The binder covered a mixed surface on lipoate–protein ligase from Thermoprotei: strands bearing aromatic and aliphatic side chains, a short loop, and an adjoining acidic helix. The binder was an antibody Fv. All structures and outcomes here were computed, reflecting a model's picture of the interface rather than any measurement.

Target: MIEVIKFYKEPKGKYVEIIAKADESCTIKEFLVNGDFFMIPPEAIDQLEDTLKGLRIVNVDELMDRVSKLLANTRVIGLGKNKLIELIRDVLSDIKSKCREHLK

Starting Fv: VH: QVQLVESGGGVVQPGRSLRLSCASSGFTYRSKEIHWVRQPPGKGLEWVAFIVPGYDLTYYSDSVKGRFTISRDNSKNTVYLQMNSLRAEDTALYYCARNYRPKGGGSILLYWGQGTLVTVSS VL: EIVLTQSPSSLSASVQDRVTITCRASQVIDFELAWFQQKPGKAPKLLIYAADQLQSGVPSRFRGSGSGTDFTLTISSLQPEDFATYYCQQNYSKPYTFGGGTKVDIK

Backbone model:
């Protein structure tokens, strides 16, 4: 089981924690987003997590297209939406890198 | 079920020290923050400090910065507030509070203990 | 630190009255304001978060509004159990701060 934890903080005390787990086939088993920010509508955070769960990471850009589409109609309060997208991309890229090493 | 119990309050002289404890249970990955909030008798609420255990992330109000230190013992699920150089204006009921993250994220102080009274007087 | 100024500091009202409490921030805090209710001898209870989001289990007569620097808590039809002190709290930046409180007395 491959695990990536991303913790990001801002000077004003805001933070984001992303915890992601993938299996040996690079399939996302868990994707958890936590932090000092709000998403409106509130269901969007569960939808974000569920959208990625069960997907195999072949092309990070394809996964990020799904994330961007979901967030298009979402307000993100306390954290910039672009920063959240950047952090998610970083996590997915890190998992993909670790999966390539494992598949060797 | 999140439960919070404060202890360690008492009567002390100005300039002395006191350590408060906040024991908690029912943690979830979304509810990691522990905050200290105080209320002087008959007065309003004042945020004191917070910690995110595991990330060494702490902040203090300007009124206590440099005098109070928040720390943790993860093996006991306990957060401590070390209060040094106590002043009369530090007299208050001290609550520990734990954040709750509703759907949609965010940090809100939903879970509160009963408070422990600190009295600083000559 | 961000100063929150509540008004009025106290008020008296009858059951079924509409009650409005204001909170003004010393700087722009976008939507990052919460409202708490506190009854004597009890810990505070969260009512509203993110300026206008009602906490689960809170009666719909409570309503939050505002953004930027000017915020309002409205109780559309005051009930006997609403006797309490109400606090606004900003979570825009650390250190967090509370307003001075508004005491609501029921006649």
């Amino acid at each position: 089981m491959i695990e990536v934890i991303k913790f990001y903080k801002e000077p004003k005390g805001k933070y984001v924690e992303i915890i992601a787990k993938a299996d040996e086939s690079c399939t996302i088993k868990e994707f958890l987003v936590n932090g000092d920010f709000f998403m409106i509508p509130p269901e969007a955070i569960d939808q974000l997590e569920d959208t990625l769960k069960g997907l195999r990471i072949v092309n990070v850009d394809e996964l990020m297209d799904r994330v961007s589409k979901l967030l298009a109609n979402t307000r993100v309060i306390g954290l910039g939406k672009n920063k959240l997208i950047e952090l998610i991309r970083d996590v997915l890229s890190d998992i993909k890198s670790k999966c390539r090493e494992h598949l060797k | 079920q999140v439960q919070l119990v404060e202890s360690g309050g008492g009567v002390v002289q100005p300039g002395r020290s006191l350590r408060l404890s906040c024991a908690s249970s029912g943690f979830t990955y979304r509810s990691k923050e522990i905050h200290w909030v105080r209320q002087p008798p008959g007065k309003g609420l004042e945020w004191v400090a917070f910690i995110v255990p595991g990330y060494d992330l702490t902040y203090y109000s300007d009124s206590v910065k440099g005098r109070f230190t928040i720390s943790r013992d993860n093996s006991k699920n306990t957060v401590y507030l070390q209060m040094n150089s106590l002043r009369a204006e530090d007299t208050a009921l001290y609550y520990c509070a734990r954040n709750y993250r509703p759907k949609g994220g965010g940090s809100i102080l939903l879970y509160w203990g009963q408070g422990t009274l600190v009295t600083v007087s000559s | 630190e961000i100063v929150l100024t509540q008004s009025p500091s106290s008020l008296s009202a009858s059951v079924q009255d509409r009650v409005t409490i204001t909170c003004r921030a010393s700087q722009v805090i976008d939507f990052e304001l919460a409202w708490f209710q506190q009854k004597p001898g009890k810990a505070p209870k969260l009512l509203i978060y993110a300026a206008d989001q009602l906490q689960s289990g809170v009666p719909s007569r409570f309503r939050g509004s505002g953004s930027g620097t000017d915020f309002t808590l409205t109780i559309s039809s005051l009930q006997p159990e609403d006797f309490a002190t109400y606090y606004c709290q900003q979570n825009y930046s650390k250190p967090y701060t509370f307003g001075g409180g508004t005491k609501v007395d029921i006649k």

Binder residues are marked HC (heavy chain) or LC (light chain) and numbered sequentially along each chain; unmarked residues belong to the target. Each candidate was built on and compared with the reference, the best design so far. Swaps came in groups, so individual explanations are inferences.

The first candidate, HC Tyr29→Pro/Arg30→Phe/Tyr55→Lys/Gly104→Phe, was predicted to be tolerated, leaving the starting design as the reference. HC Pro29 gave up contact with Leu32, Asn34 and Glu49, and HC Phe104 lost the glycine's backbone hydrogen bonds to Met39 and Pro42. HC Phe30 traded a salt bridge to Glu49 for contact with Leu32. Ion pairing between HC Lys55 and Glu17 may have helped offset these losses.

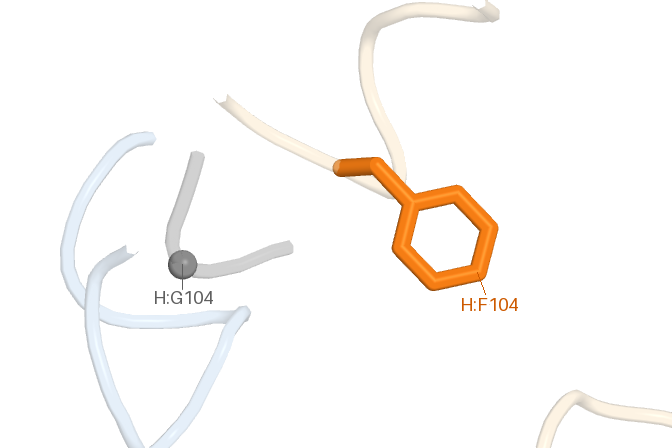
HC Gly104→Phe, with the old binder overlaid on the new pose (old side chain gray, new orange); target residues, blue in close-ups, are too distant to appear. Each close-up shows one of several predicted models, with close polar atoms joined by dashes; only those that persist from model to model count as bonds in the text.

With HC Lys32→Arg/Tyr55→Gln/Lys103→Arg and LC Glu32→Met, computed binding went up, and this candidate became the reference. In CDR-H1, HC Arg32 preserved the salt bridge to Glu17, while the smaller HC Gln55 in CDR-H2 still touched Phe7 and hydrogen-bonded to Glu17. HC Arg103 paired with Asp50 instead of Asp46. LC Met32 exchanged a salt bridge to Lys14 for contact with Phe38, a natural partner for a flexible, nonpolar side chain. The pose also shifted, bringing HC Tyr29 against Ile19 and Lys21.

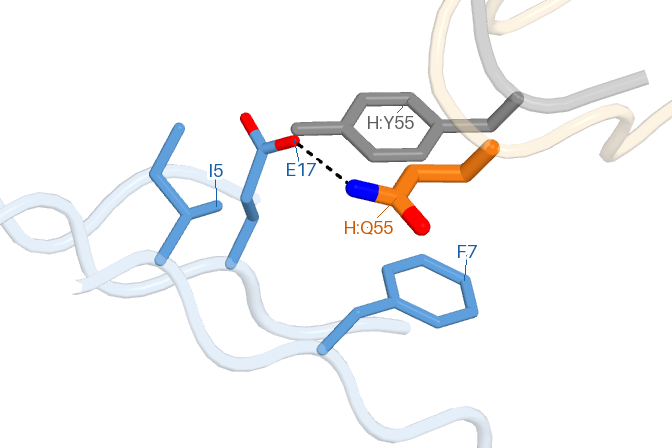
HC Tyr55→Gln beside target Ile5, Phe7 and Glu17.

HC Tyr29→Arg/Gln55→Arg with LC Asp30→Glu/Phe31→Leu left predicted affinity about level, and the reference stood. HC Arg29 kept only the backbone bond to Asn34, and LC Leu31 lost touch with Phe38. New salt bridges, from HC Arg55 to Glu17 and LC Glu30 to Arg75, perhaps compensated for the lost packing.

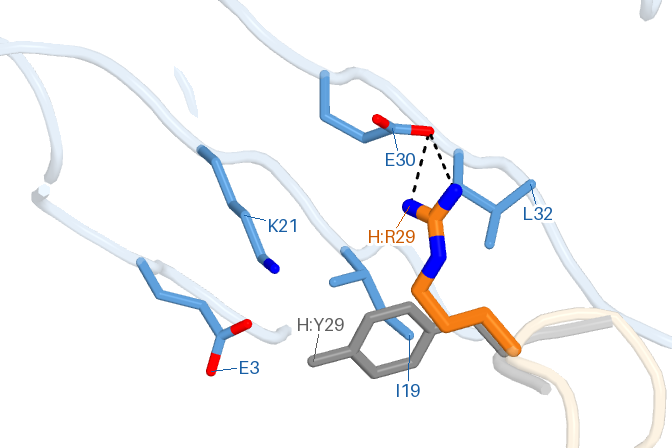
HC Tyr29→Arg near target Ile19, Lys21 and Leu32.

HC Tyr29→Arg/Glu33→Tyr/Leu57→Val with LC Tyr92→Met brought a large predicted loss. The model could not place this Fv reliably, so its contacts were unknown. In the reference, HC Glu33 hydrogen-bonded to Tyr15, HC Leu57 lay across Phe7, Lys9 and Tyr15, and LC Tyr92 touched Phe38 and Ile77. Since HC Arg29 had just been tolerated, suspicion fell on the other swaps.

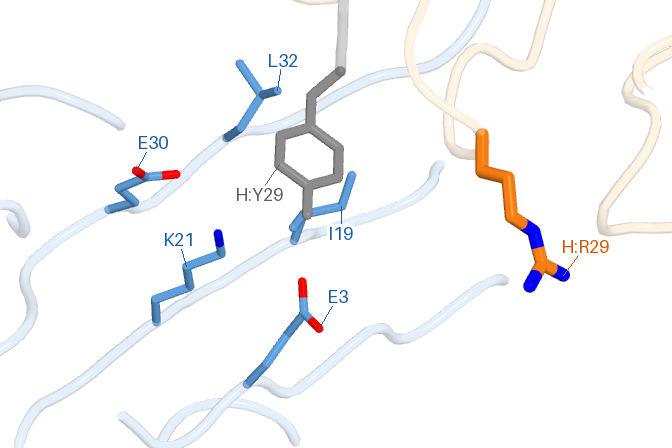
HC Tyr29→Arg overlaid on the reference pose, near target Ile19, Lys21 and Leu32.

Computed binding went down sharply for HC Tyr29→Glu/Phe50→Met/Arg101→Gly with LC Phe31→Leu. HC Arg101, in CDR-H3, had bridged Asp46 and Glu49 on the helix and hydrogen-bonded to the Val33 backbone, none of which glycine could reproduce. HC Glu29 and HC Met50 found no lasting partners, and LC Leu31 moved to Ile77 as the pose shifted. Removing a positive charge facing the acidic helix was a plausible cause.

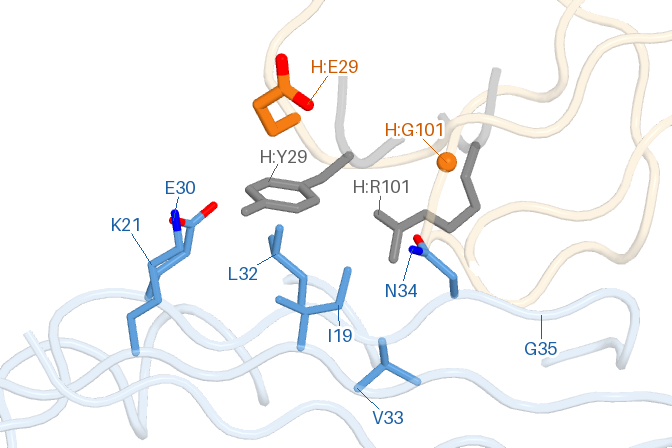
HC Tyr29→Glu/Arg101→Gly near target Ile19, Leu32, Val33 and Asn34.

The candidate carrying HC Leu57→Phe/Arg103→Lys and LC Tyr92→Glu/Ser93→Asp was inferior by the score. HC Phe57 kept the leucine's partners, but HC Lys103 lacked the salt bridge to Asp50. LC Glu92, in CDR-L3, gained an ion pair with Lys14 while abandoning Phe38 and Ile77, and LC Asp93 only grazed the target. The new charge pairing apparently did not repay the lost nonpolar contact.

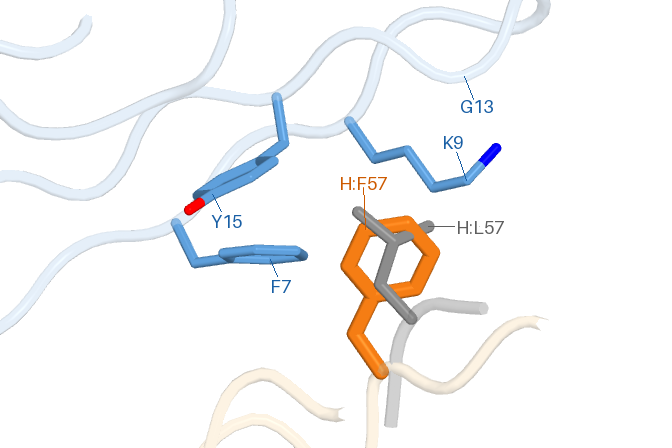
HC Leu57→Phe among target Phe7, Lys9 and Tyr15.

HC Tyr29→His/Val52→Pro/Gly105→Arg/Gly106→Asp was predicted to be severely damaging, and no dependable pose emerged. HC Val52 had rested against Tyr15, and HC Gly106 had formed a main-chain hydrogen bond with Phe37. Charged side chains on consecutive glycine positions may have obstructed that close approach, although the cause could not be isolated.

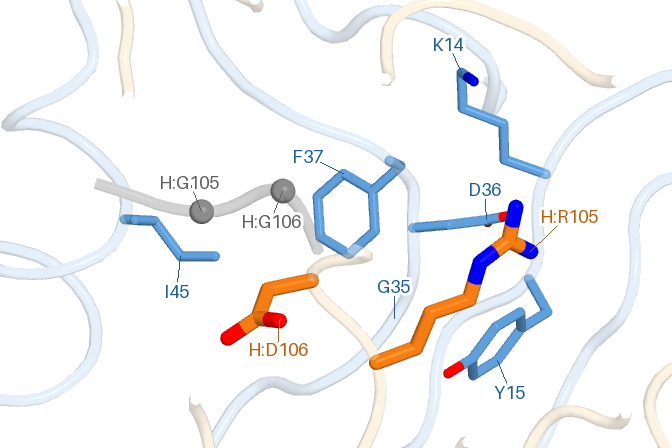
HC Gly105→Arg/Gly106→Asp overlaid on the reference pose, near target Asp36, Phe37 and Ile45.

Predicted affinity increased with HC Pro53→Leu/Ile108→Val and LC Asp30→Tyr/Phe31→Tyr, which were carried forward. In CDR-L1, LC Tyr30 covered Ile40 as well as Phe38. LC Tyr31 retained ring contacts with Phe38 and Pro42 and added a hydrogen bond to the Met39 backbone. Tyrosine seemed well matched to this nonpolar patch with an accessible main chain. The HC swaps made little or no direct contact.

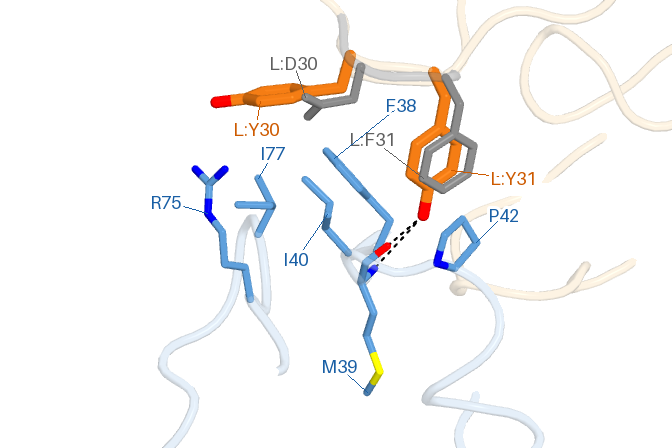
LC Asp30→Tyr/Phe31→Tyr around target Phe38, Met39, Ile40 and Pro42.

HC Tyr29→Leu/Gly54→Tyr with LC Asp52→Ser/Ser93→Asp gave a predicted gain and became the reference. HC Leu29 let go of Lys21 but kept contact with Ile19 and Leu32, along with the backbone bond to Asn34. LC Asp93 now formed a salt bridge with Lys14, whereas it had not when LC position 92 was also acidic. HC Tyr54 and LC Ser52 had no persistent target contacts.

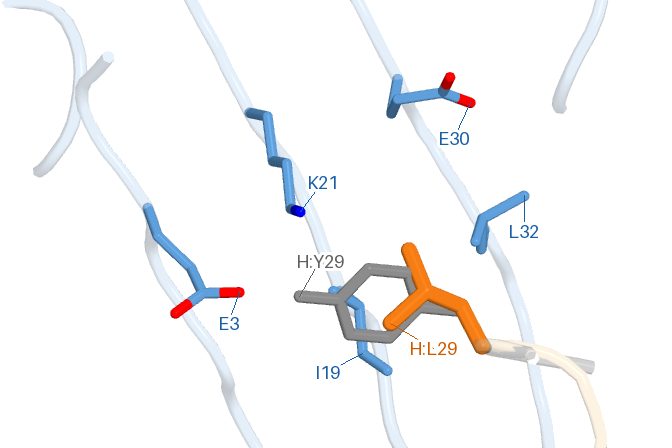
HC Tyr29→Leu beside target Ile19, Lys21 and Leu32.

Predicted affinity decreased with HC Arg30→Ile/Leu53→Asn and LC Tyr31→Val/Tyr96→Trp. HC Ile30 touched Leu32 instead of pairing with Glu49, while LC Val31 lost the tyrosine's hold on Phe38, Met39 and Pro42. HC Asn53 and LC Trp96 shed only marginal contacts. A similar exchange at HC position 30 had been tolerated earlier, making the missing ring the likelier explanation.

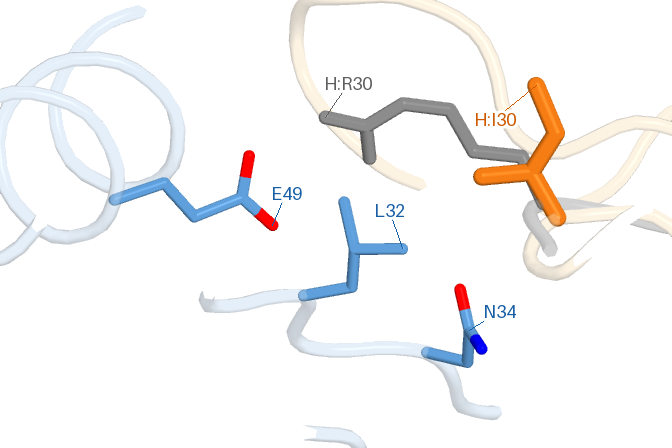
HC Arg30→Ile near target Leu32, Asn34 and Glu49.

HC Gln55→Glu/Pro102→Gly with LC Tyr31→Phe/Tyr92→Asp was predicted to be damaging. HC Glu55 lost the hydrogen bond to Glu17, as might be expected between acids. LC Phe31, lacking a hydroxyl, lost the bond to Met39 and settled against Ile40. LC Asp92 gave up Phe38, and the neighbouring LC Asp93 no longer paired with Lys14, again suggesting that adjacent acids suited this loop poorly.

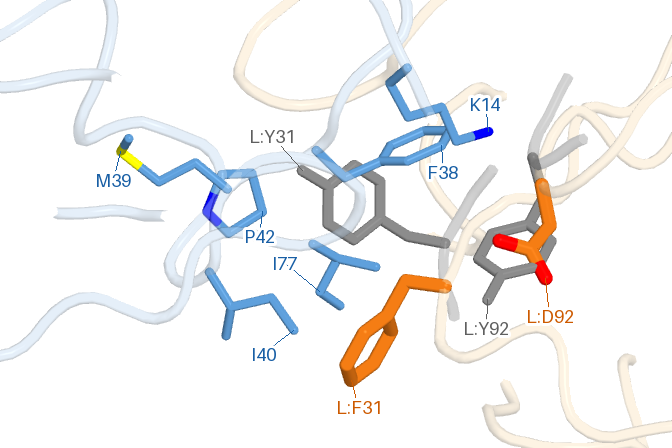
LC Tyr31→Phe/Tyr92→Asp with target Lys14, Phe38, Met39 and Ile40.

A large predicted loss followed HC Arg30→Glu/Glu33→Ile/Arg101→Phe/Gly104→Arg. HC Glu30 and HC Phe101 gave up the salt bridges to Glu49, and the latter also released Asp46, lying instead against Asn34 and Gly35. HC Ile33 could not hydrogen-bond to Tyr15. HC Arg104 reached Glu43 and Asp46 without forming an ion pair, so it probably could not replace the arginines removed.

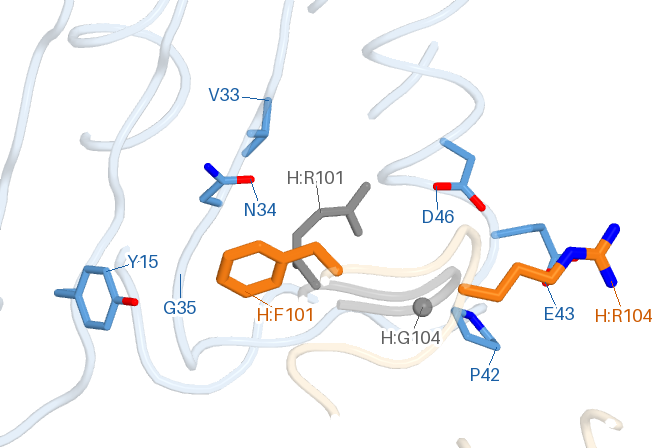
HC Arg101→Phe/Gly104→Arg near target Asn34, Gly35, Glu43 and Asp46.

HC Arg32→Lys/Gln55→Tyr/Pro102→Glu with LC Tyr30→Asp was far inferior by the score. HC Tyr55 still engaged Phe7 and Glu17, but HC Lys32 lost the arginine's contacts with Glu17, Ile19 and Asn34. The unchanged HC Leu29 also disengaged, suggesting that CDR-H1 had loosened. LC Asp30 left Phe38 and Ile40 for Arg75 and Ile77, and HC Glu102 added an unpaired acid where proline had brushed Asp46.

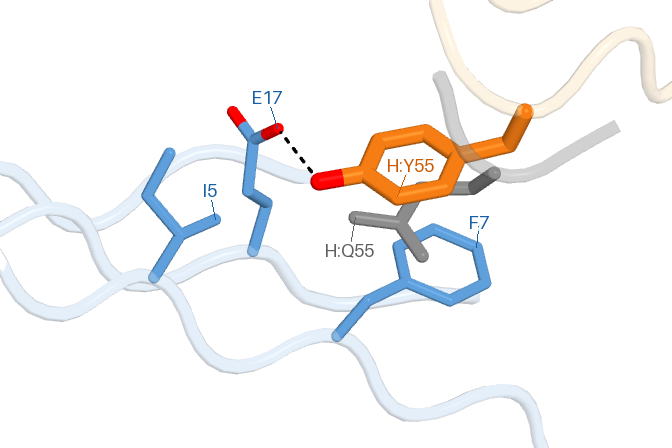
HC Gln55→Tyr beside target Ile5, Phe7 and Glu17.

For HC Leu57→Asp/Arg103→Tyr/Gly104→Thr/Gly105→Ala, predicted affinity decreased steeply. HC Asp57 gained a salt bridge to Lys9 but left the rings of Phe7 and Tyr15. HC Tyr103 still touched Asp46, whereas HC Thr104 lost the backbone bond to Pro42. HC Arg101 also lost Ile45 and Glu49, so a rearranged CDR-H3 may have compounded the weaker packing.

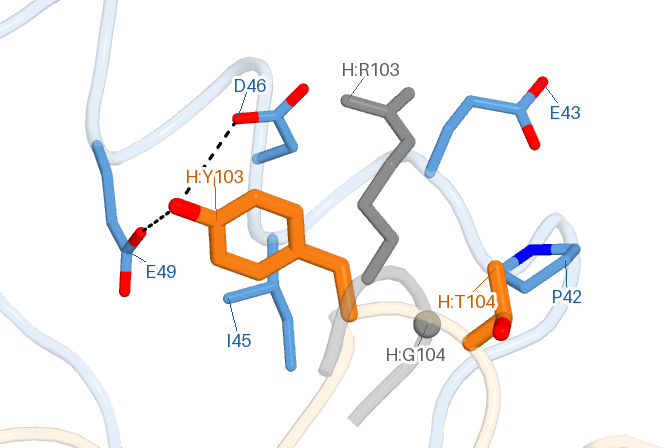
HC Arg103→Tyr/Gly104→Thr along target Pro42, Glu43, Ile45 and Asp46.

HC Tyr100→Leu/Pro102→Gly/Arg103→Pro with LC Tyr92→Leu left computed binding essentially unchanged, and the reference was kept. HC Pro103 stayed against Asp46 and made main-chain contacts with the helix, so a charge there appeared dispensable. LC Leu92 preserved both the backbone bond to Lys14 and the contact with Phe38. HC Leu100 and HC Gly102 had no stable target partners.

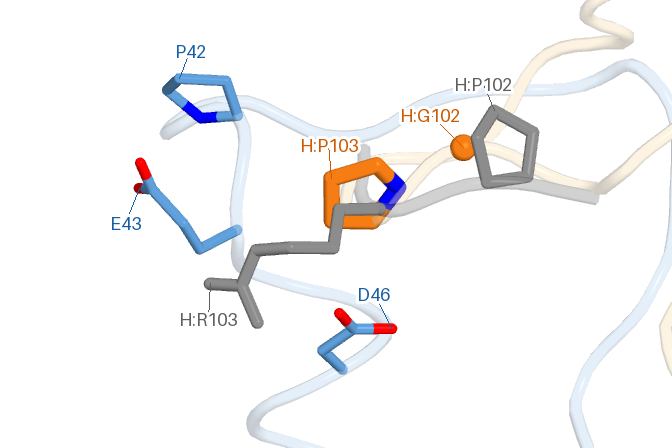
HC Pro102→Gly/Arg103→Pro near target Pro42, Glu43 and Asp46.

The best design was therefore the ninth candidate, which also carried the swaps of the second and eighth. Its interface was modelled with confidence, and it was far superior to the start by the score.

Final Fv: VH: QVQLVESGGGVVQPGRSLRLSCASSGFTLRSREIHWVRQPPGKGLEWVAFIVLYQDLTYYSDSVKGRFTISRDNSKNTVYLQMNSLRAEDTALYYCARNYRPRGGGSVLLYWGQGTLVTVSS VL: EIVLTQSPSSLSASVQDRVTITCRASQVIYYMLAWFQQKPGKAPKLLIYAASQLQSGVPSRFRGSGSGTDFTLTISSLQPEDFATYYCQQNYDKPYTFGGGTKVDIK

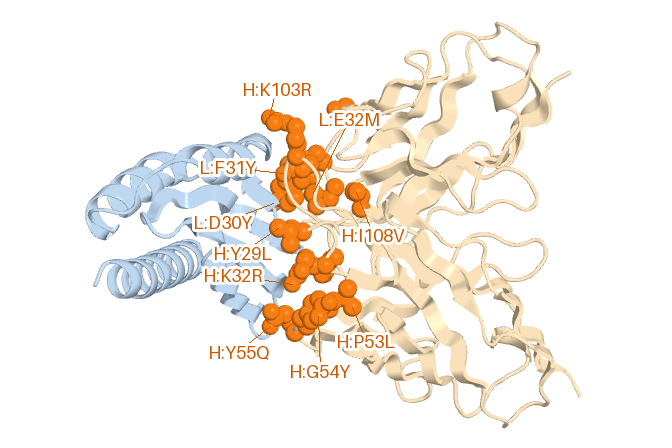
The final complex, with the target pale blue, the binder pale orange and side chains differing from the start as orange spheres.

On the heavy chain, the predictions favored arginine at HC 101 facing Asp46 and Glu49, and at HC 32 facing Glu17. The strands were best matched by leucine at HC 29 and HC 57, a hydrogen-bonding glutamate at HC 33 beside Tyr15, and glutamine at HC 55, where basic residues were also tolerated. Glycines at HC 104–106 accompanied close backbone pairing, although phenylalanine at HC 104 was tolerated once.

On the light chain, the predictions favored surrounding Phe38 with tyrosines at LC 30 and LC 31, methionine at LC 32, and tyrosine or leucine at LC 92, with aspartate at LC 93 for Lys14. They argued against removing HC Arg101, placing acids near Glu17 or the acidic helix, and trading nonpolar contact at HC 57 or LC 92 for a salt bridge.